# Shaping a minibinder against a Pirellulales DUF6922 protein

The target is a DUF6922 domain-containing protein from Pirellulales.

Target sequence: MPELLRPLFWDCEFDQLSWQEHRDFVTRRILSVGTWESICWLRTRLSDSALREWIERRQGRGLSAQQLRFWELVLDLPSKMVDTWLVSPGRSTWQESSRG

The starting minibinder, 78 residues long: SKKRGKKYQRAAELIWKILGADSAEEFFKLGEELLGLLSKKNKRKYKDELESMVGKDAKDKARILKKILKKVEEEENN

A model of the two together, with the target as the first chain:
């Protein structure tokens, strides 16, 4: 993993991280809090279609509205789909206790 | 198929920064750099629309910025 990524992984042992073994964790971190340089590196590892699928599979969870609109813009995500994600109650990281 | 060259990549970088700008001063500085990637004609065409983004939500900002990004790509491929 390139040294430019090290600041993004301050909460774990960076030298033990690998793209091969930690792909989803690394992708999630870069998409949520990455620098432009880290995003450019990620796009050398994932095709546009793979990145689009990764975001769609999670319905944009973990990304801010600004980040989702950026990815909508550069990946040509359908605007109505992103609209749906941003207003969905399931977007919250908390869950209310179920009554039944 | 189209190739996305250096101007497209710089425009995408500026758009990433514009969406994250914390002040109007930073926004207008980055916006001028973005418009500077366009021909004089297109710079004039999009200047007012870009400046109108101040205070708009991320959806409206992205809509305007996408138009500009596509124009940068078109000009680079001509």
């Amino acid at each position: 993993m390139p040294e430019l990524l090290r600041p993004l992984f301050w909460d774990c042992e960076f030298d033990q991280l690998s793209w091969q073994e930690h792909r989803d964790f690394v992708t999630r971190r870069i998409l949520s809090v990455g620098t432009w340089e880290s995003i450019c590196w990620l796009r050398t590892r994932l095709s546009d279609s793979a990145l689009r699928e990764w975001i769609e599979r999670r319905q944009g969870r973990g990304l801010s509205a600004q980040q989702l609109r950026f990815w909508e813009l550069v990946l040509d995500l359908p605007s109505k789909m992103v609209d749906t994600w941003l207003v969905s109650p399931g977007r919250s990281t908390w869950q209310e206790s179920s009554r039944g | 198929s189209k190739k996305r060259g250096k101007k497209y990549q710089r425009a995408a970088e500026l758009i990433w920064k514009i969406l994250g700008a914390d002040s109007a001063e930073e926004f207008f500085k980055l916006g001028e750099e973005l418009l500077g990637l366009l021909s004089k004609k297109n710079k004039r065409k999009y200047k007012d629309e870009l400046e109108s983004m101040v205070g708009k939500d991320a959806k409206d900002k992205a809509r305007i910025l996408k138009k500009i990004l596509k124009k940068v790509e078109e000009e680079e491929n001509n």

The site is largely helical. Target Trp36, Ile39, Phe70 and Leu73 form a hydrophobic surface, bordered by Gln66, Arg69, Asp76 and Asp83. The binder's first helix lies across target Trp36 and Phe70, while its fourth runs past Arg69 and Leu73.

All structures and binding effects described here are computed, not measured. Each mutant is built on and compared with the baseline, the best design so far, and only a predicted gain carries its mutations forward.

## L19T and K59E

Together, L19T and K59E give a predicted loss. In the binder's first helix, Leu19 rests on target Phe70, whereas threonine meets Gln66. In its fourth, Glu59 trades lysine's salt bridge to target Asp83 for one to Arg69. The binder shifts, and its Lys66 loses a salt bridge to target Asp76, so the new charge pair is part of a wider rearrangement.

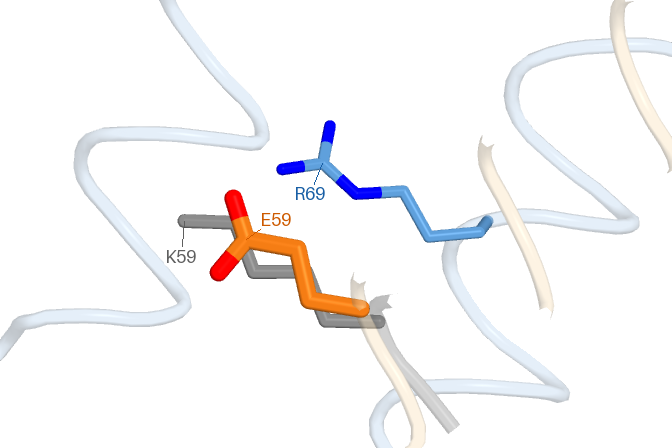
K59E beside target Arg69 (blue), with the old side chain gray, the new one orange and the old binder laid onto the new pose. Each close-up shows one of several predicted models, with close polar atoms joined by dashes; a bond that most other predictions lack is treated as absent in the text.

## W16R, E32D and K70R

The mutant W16R, E32D and K70R is predicted to be neutral. Like tryptophan, binder Arg16 touches target Trp36, Ile39 and Phe70, but it leaves Gln67 and hydrogen-bonds to the Gly34 backbone. Binder Arg70 adds a salt bridge to target Asp76, while binder position 32 stays off the interface. These effects may offset one another.

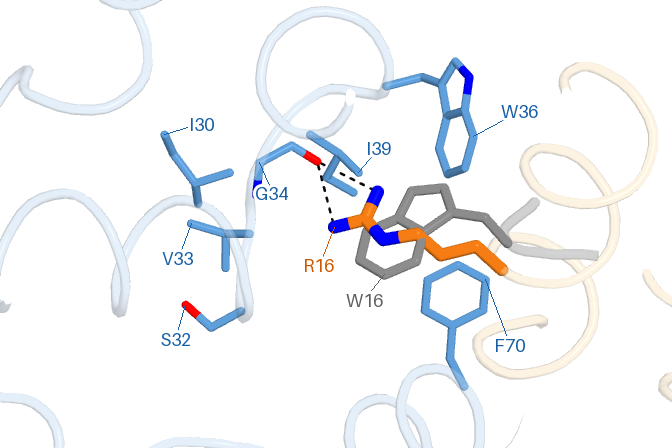
W16R among target Gly34, Trp36, Ile39 and Phe70.

## Y8N and E13R

A predicted loss follows Y8N and E13R in the first helix. Binder Tyr8 grazes target Val74, whereas asparagine makes no lasting contact. Binder Arg13 stays against target Trp36 but reverses the position's charge. Either mutation could be responsible.

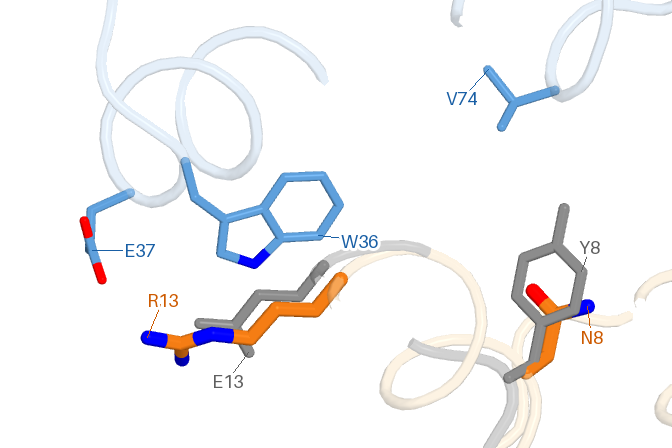
E13R and Y8N with target Trp36, Glu37 and Val74.

## E13D and A58G

E13D with A58G causes a large predicted loss. Binder Glu13 and Ala58 touch target Trp36 and Arg69 respectively, but the mutant cannot be placed reliably. Both replacements are shorter and less suited to helices, which may weaken both binding helices.

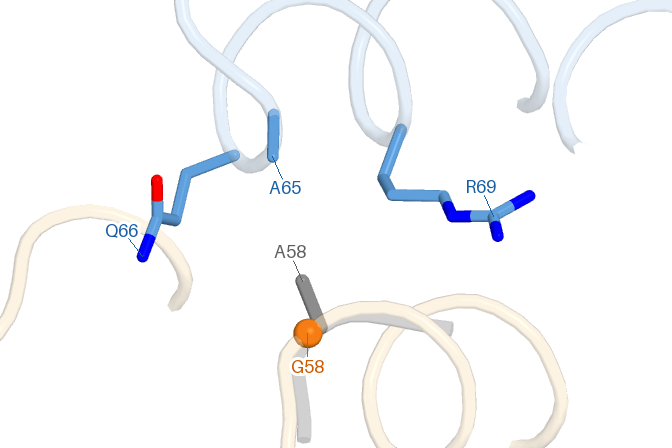
A58G near target Ala65, Gln66 and Arg69.

## L19Q

L19Q alone brings a predicted loss. Binder Gln19 gives up leucine's contact with target Phe70 and lies against Gln66, hydrogen-bonding to its backbone. The polar bond apparently does not repay the lost hydrophobic contact, consistent with the earlier threonine.

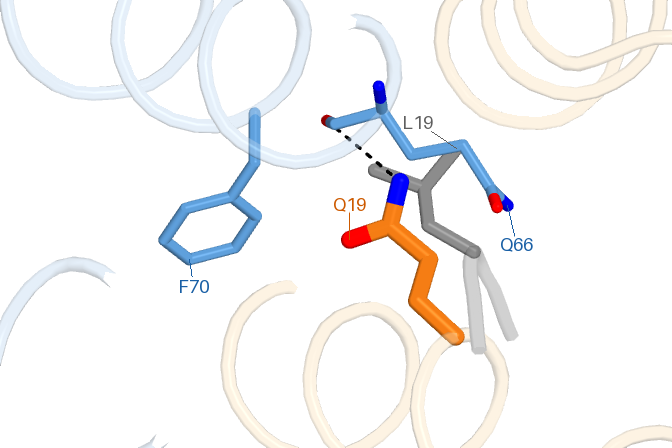
L19Q with target Gln66 and Phe70.

## E13I

For E13I, the predicted loss is large. Binder Glu13 lies against target Trp36, seemingly a suitable neighbour for a hydrophobic residue, yet isoleucine leaves the binding mode uncertain. The contacts do not explain why.

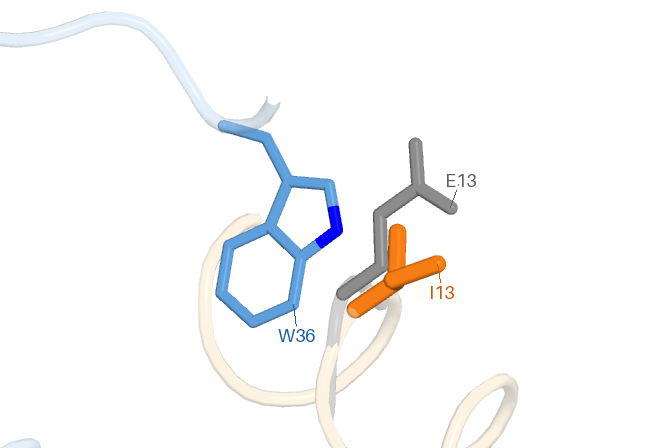
E13I beside target Trp36.

## W16F

W16F yields a predicted gain and becomes the baseline. Binder Phe16 keeps target Trp36, Ile39 and Phe70 as partners and drops the contact with polar Gln67. A single aromatic ring may fit this hydrophobic cluster more comfortably than the bulkier indole.

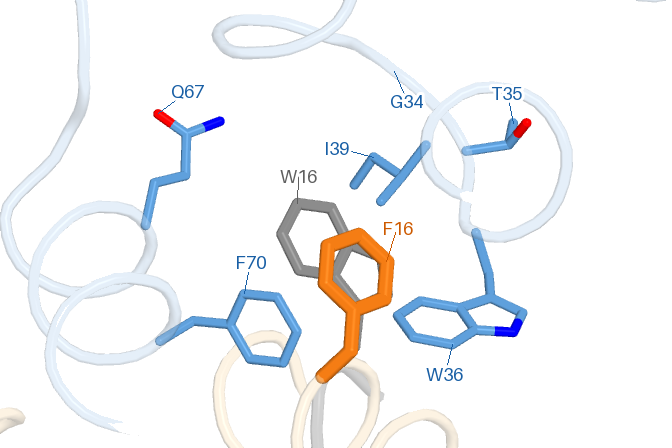
W16F among target Trp36, Ile39, Gln67 and Phe70.

## A12P and F16M

Combining A12P and F16M produces a large predicted loss. Binder Met16 retains target Ile39 and Phe70 but loses Trp36. Binder Pro12 still touches that tryptophan, although proline lacks the amide hydrogen needed within a helix. Helix distortion and removal of the ring are both plausible causes.

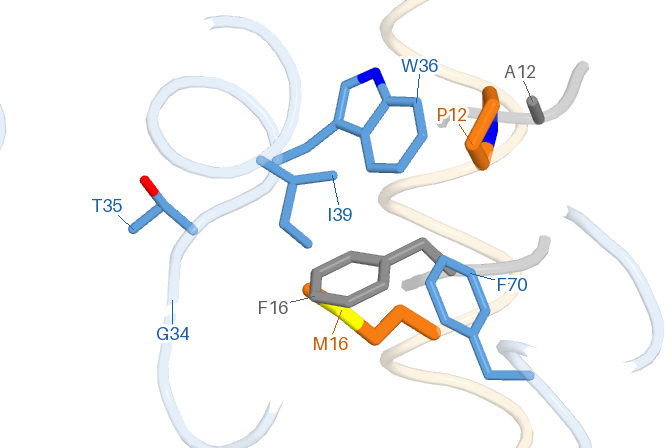
F16M and A12P with target Trp36, Ile39 and Phe70.

## E13R, F16Q and K59E

E13R, F16Q and K59E lead to a large predicted loss. No dependable complex emerges. The mutations reverse the charge beside target Trp36, put a polar amide in place of the binder's central ring, and remove the lysine paired with target Asp83. Their shares cannot be separated.

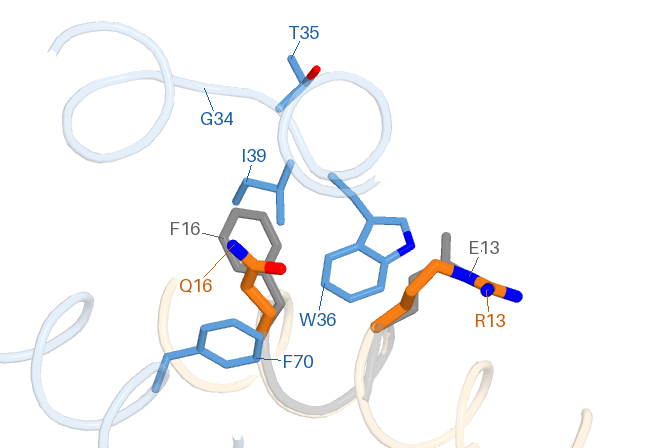
F16Q and E13R laid onto the earlier design's pose, with target Trp36, Ile39 and Phe70.

## I15F, L19H and A62L

A large predicted loss accompanies I15F, L19H and A62L. In the baseline, binder Ile15 and Leu19 sit by target Phe70, and binder Ala62 meets target Arg69. Larger side chains at positions 15 and 62 might crowd the interface, and histidine is more polar than leucine, but the mutant's placement is too doubtful to tell.

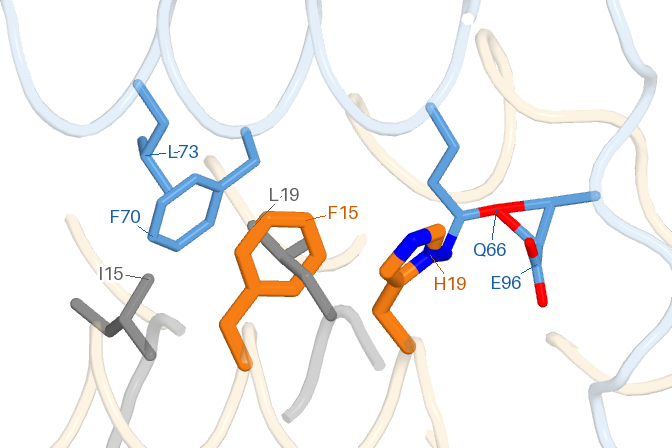
L19H and I15F with target Gln66, Phe70 and Leu73.

## E13L and A58M

Pairing E13L with A58M results in a large predicted loss. Binder Leu13 still meets target Trp36, and binder Met58 keeps alanine's target partners, Gln66 and Arg69, so the contacts offer little explanation. The earlier E13I result casts suspicion on position 13 without clearing the methionine.

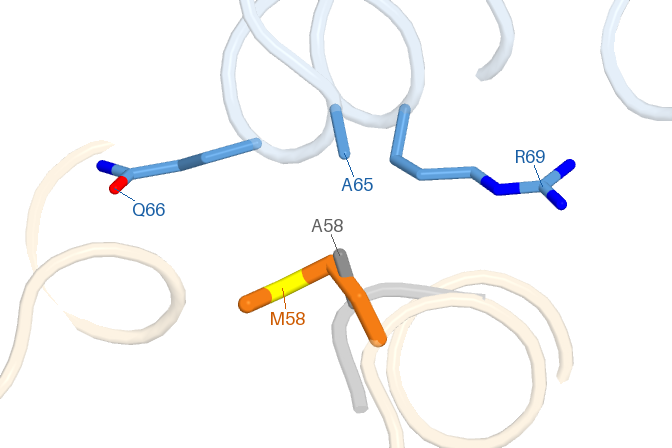
A58M beside target Ala65, Gln66 and Arg69.

## A12V, E13P and F16V

With A12V, E13P and F16V, the predicted loss is large. All three original binder residues touch target Trp36, and the mutant has no trustworthy docked arrangement. Proline and β-branched valines may destabilize the first helix, and valine lacks phenylalanine's reach.

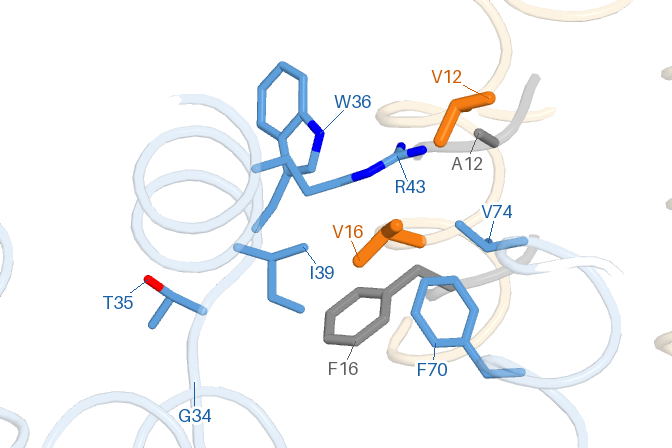
F16V and A12V with target Trp36, Ile39, Phe70 and Val74.

## E13Y

On its own, E13Y incurs a large predicted loss. Binder Tyr13 maintains the contact with target Trp36, while binder Ala58 loses touch with target Gln66. An aromatic replacement thus fares poorly, like isoleucine. Glutamate's charge or helix preference may matter in ways the contacts do not reveal.

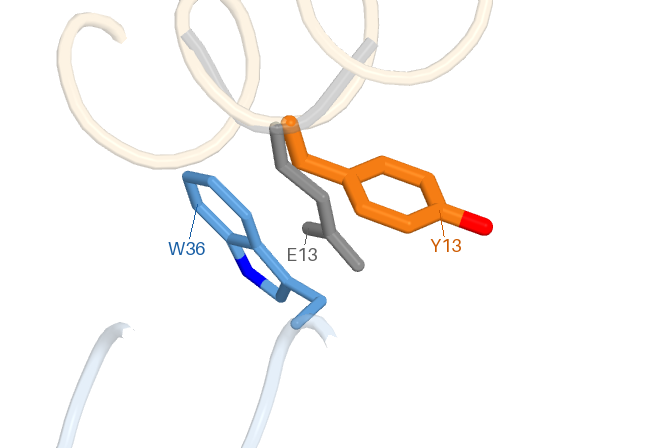
E13Y next to target Trp36.

## A58V, D60P and E74A

The fourth-helix mutations A58V, D60P and E74A deliver a predicted gain, and all join the baseline. Binder Val58 reaches target Ala65 as well as Gln66 and Arg69, while binder positions 60 and 74 make no persistent contact before or after. Elsewhere, binder Ile15 settles against target Leu73, and binder Lys59 packs less closely with target Asp83 but keeps their salt bridge. Valine's added hydrophobic surface is a plausible cause, although no mutant isolates it.

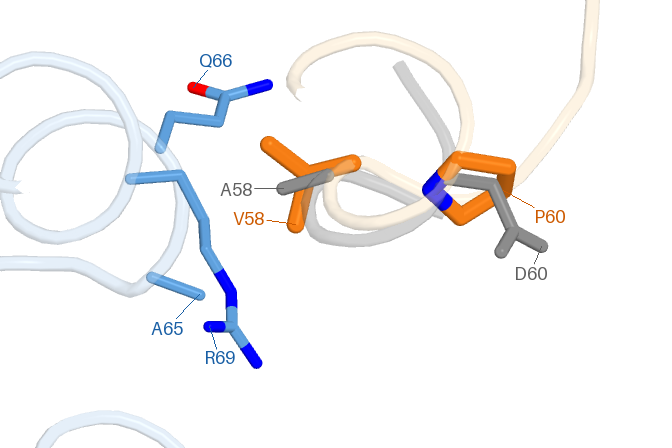
A58V and D60P with target Ala65, Gln66 and Arg69.

## K3H and E49K

K3H and E49K leave predicted binding essentially unchanged. Binder position 3, in a loop, and position 49, in the third helix, have no stable target partner in either form.

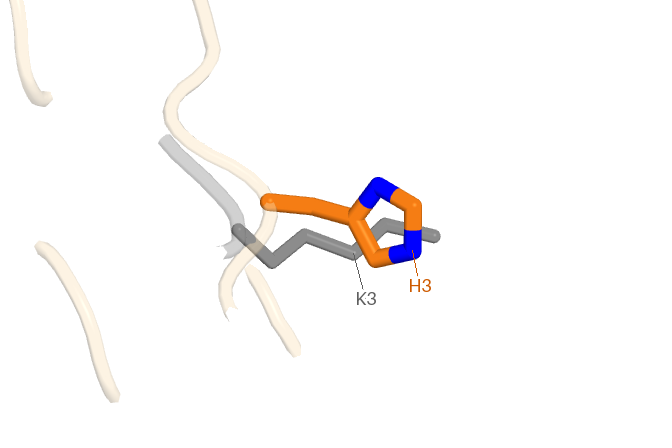
K3H, with no target residue near enough to draw.

## F16L, K59I and L65R

F16L, K59I and L65R amount to a large predicted loss. The binder gives up its aromatic ring at the target's hydrophobic cluster and its charged partner for target Asp83, and it acquires a charge where Leu65 brushed target Leu73. Any of these could contribute, and the new contacts cannot be modelled reliably.

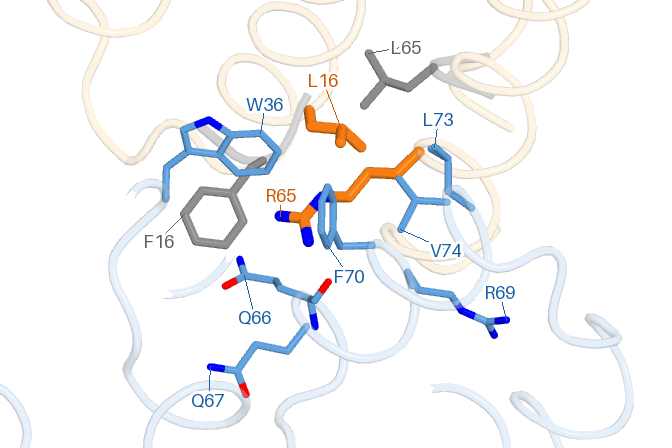
F16L and L65R laid onto the earlier design's pose, with target Trp36, Arg69, Phe70 and Leu73.

## F16I

F16I by itself causes a large predicted loss. Without the ring that meets target Trp36, Ile39 and Phe70, the binder finds no convincing position. Hydrophobicity alone seems insufficient: the site appears to prefer a flat group, a feature that arginine's guanidinium shares.

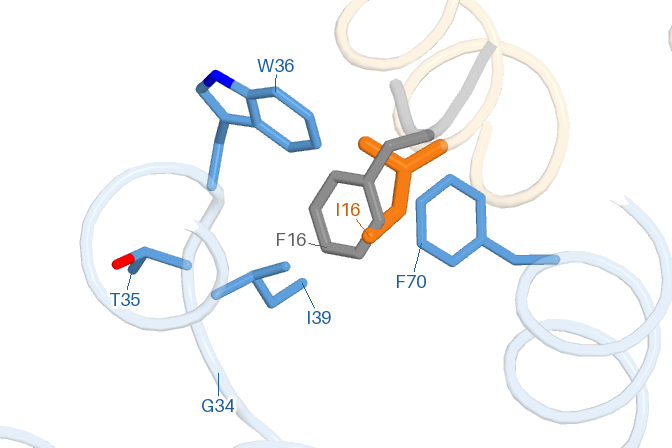
F16I among target Trp36, Ile39 and Phe70.

## F16Y

F16Y makes no appreciable predicted difference, so the baseline keeps phenylalanine. Binder Tyr16 preserves the ring's contacts and hydrogen-bonds to the backbone of target Gly34. Binder Ile15 and Leu69 lose contact with target Leu73, however, perhaps cancelling any benefit.

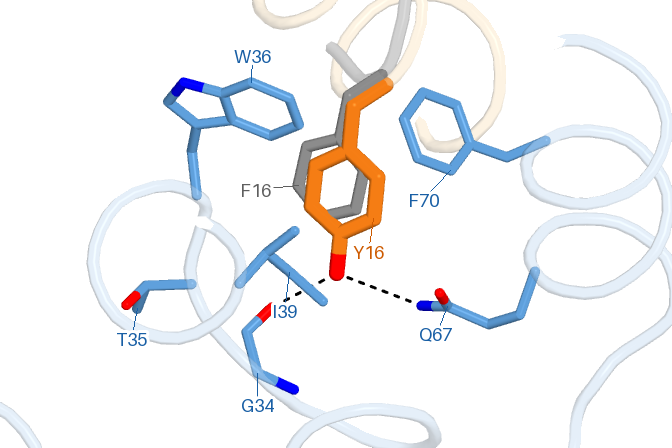
F16Y with target Gly34, Trp36, Ile39 and Phe70.

## G20L and F27Y

G20L and F27Y produce a predicted gain, and both are kept. Binder Leu20, in the first helix, lies against target Gln66, where glycine offered no lasting contact. Binder position 27, in the second helix, remains off the interface. Leucine may both extend the packing and steady its helix, though a contribution from tyrosine cannot be excluded.

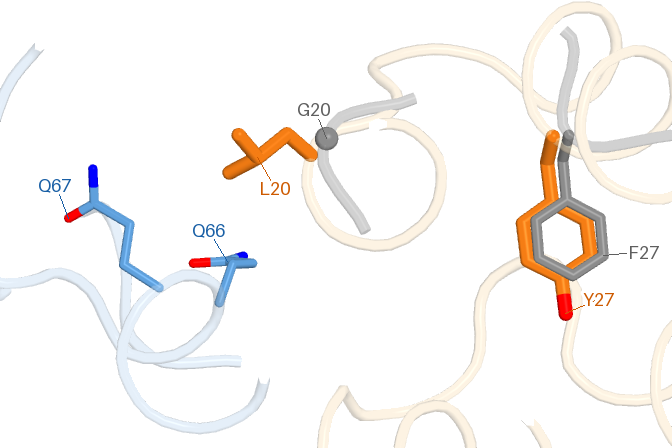
G20L and F27Y with target Gln66 and Gln67.

## W16F, G20L, F27Y, A58V, D60P and E74A combined

The best design overall carries these six mutations. Its interface is modelled with confidence, and its predicted gain over the start is large.

Final sequence: SKKRGKKYQRAAELIFKILLADSAEEYFKLGEELLGLLSKKNKRKYKDELESMVGKDVKPKARILKKILKKVEAEENN

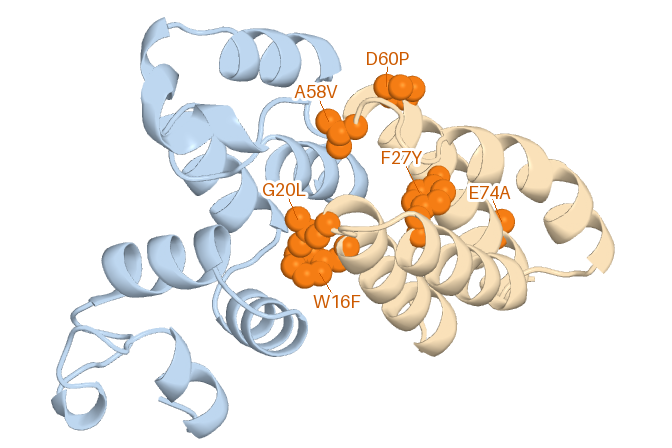
The final complex, with the target pale blue, the binder pale orange and side chains that differ from the start as orange spheres.

## What this target wants from a binder

The predictions favor a single aromatic ring, phenylalanine or tyrosine, at binder position 16, against target Trp36, Ile39 and Phe70. Around it, binder Ala12 and Glu13 meet target Trp36, and binder Ile15 and Leu19 cover target Phe70. Every mutant that replaces Glu13 shows a predicted loss, for reasons that remain unclear.

At the edge, the favored design places binder Leu20 and Val58, both aliphatic, against target Gln66, though each arrives with other mutations. It also retains binder Leu69 on target Leu73, and salt bridges from binder Lys59 and Lys66 to target Asp83 and Asp76 respectively, none tested in isolation.

The predictions argue most directly against isoleucine at binder position 16, isoleucine or tyrosine at 13, and polar glutamine at 19. On the weaker evidence of combined mutations, they also discourage proline in the first helix and removal of binder Lys59.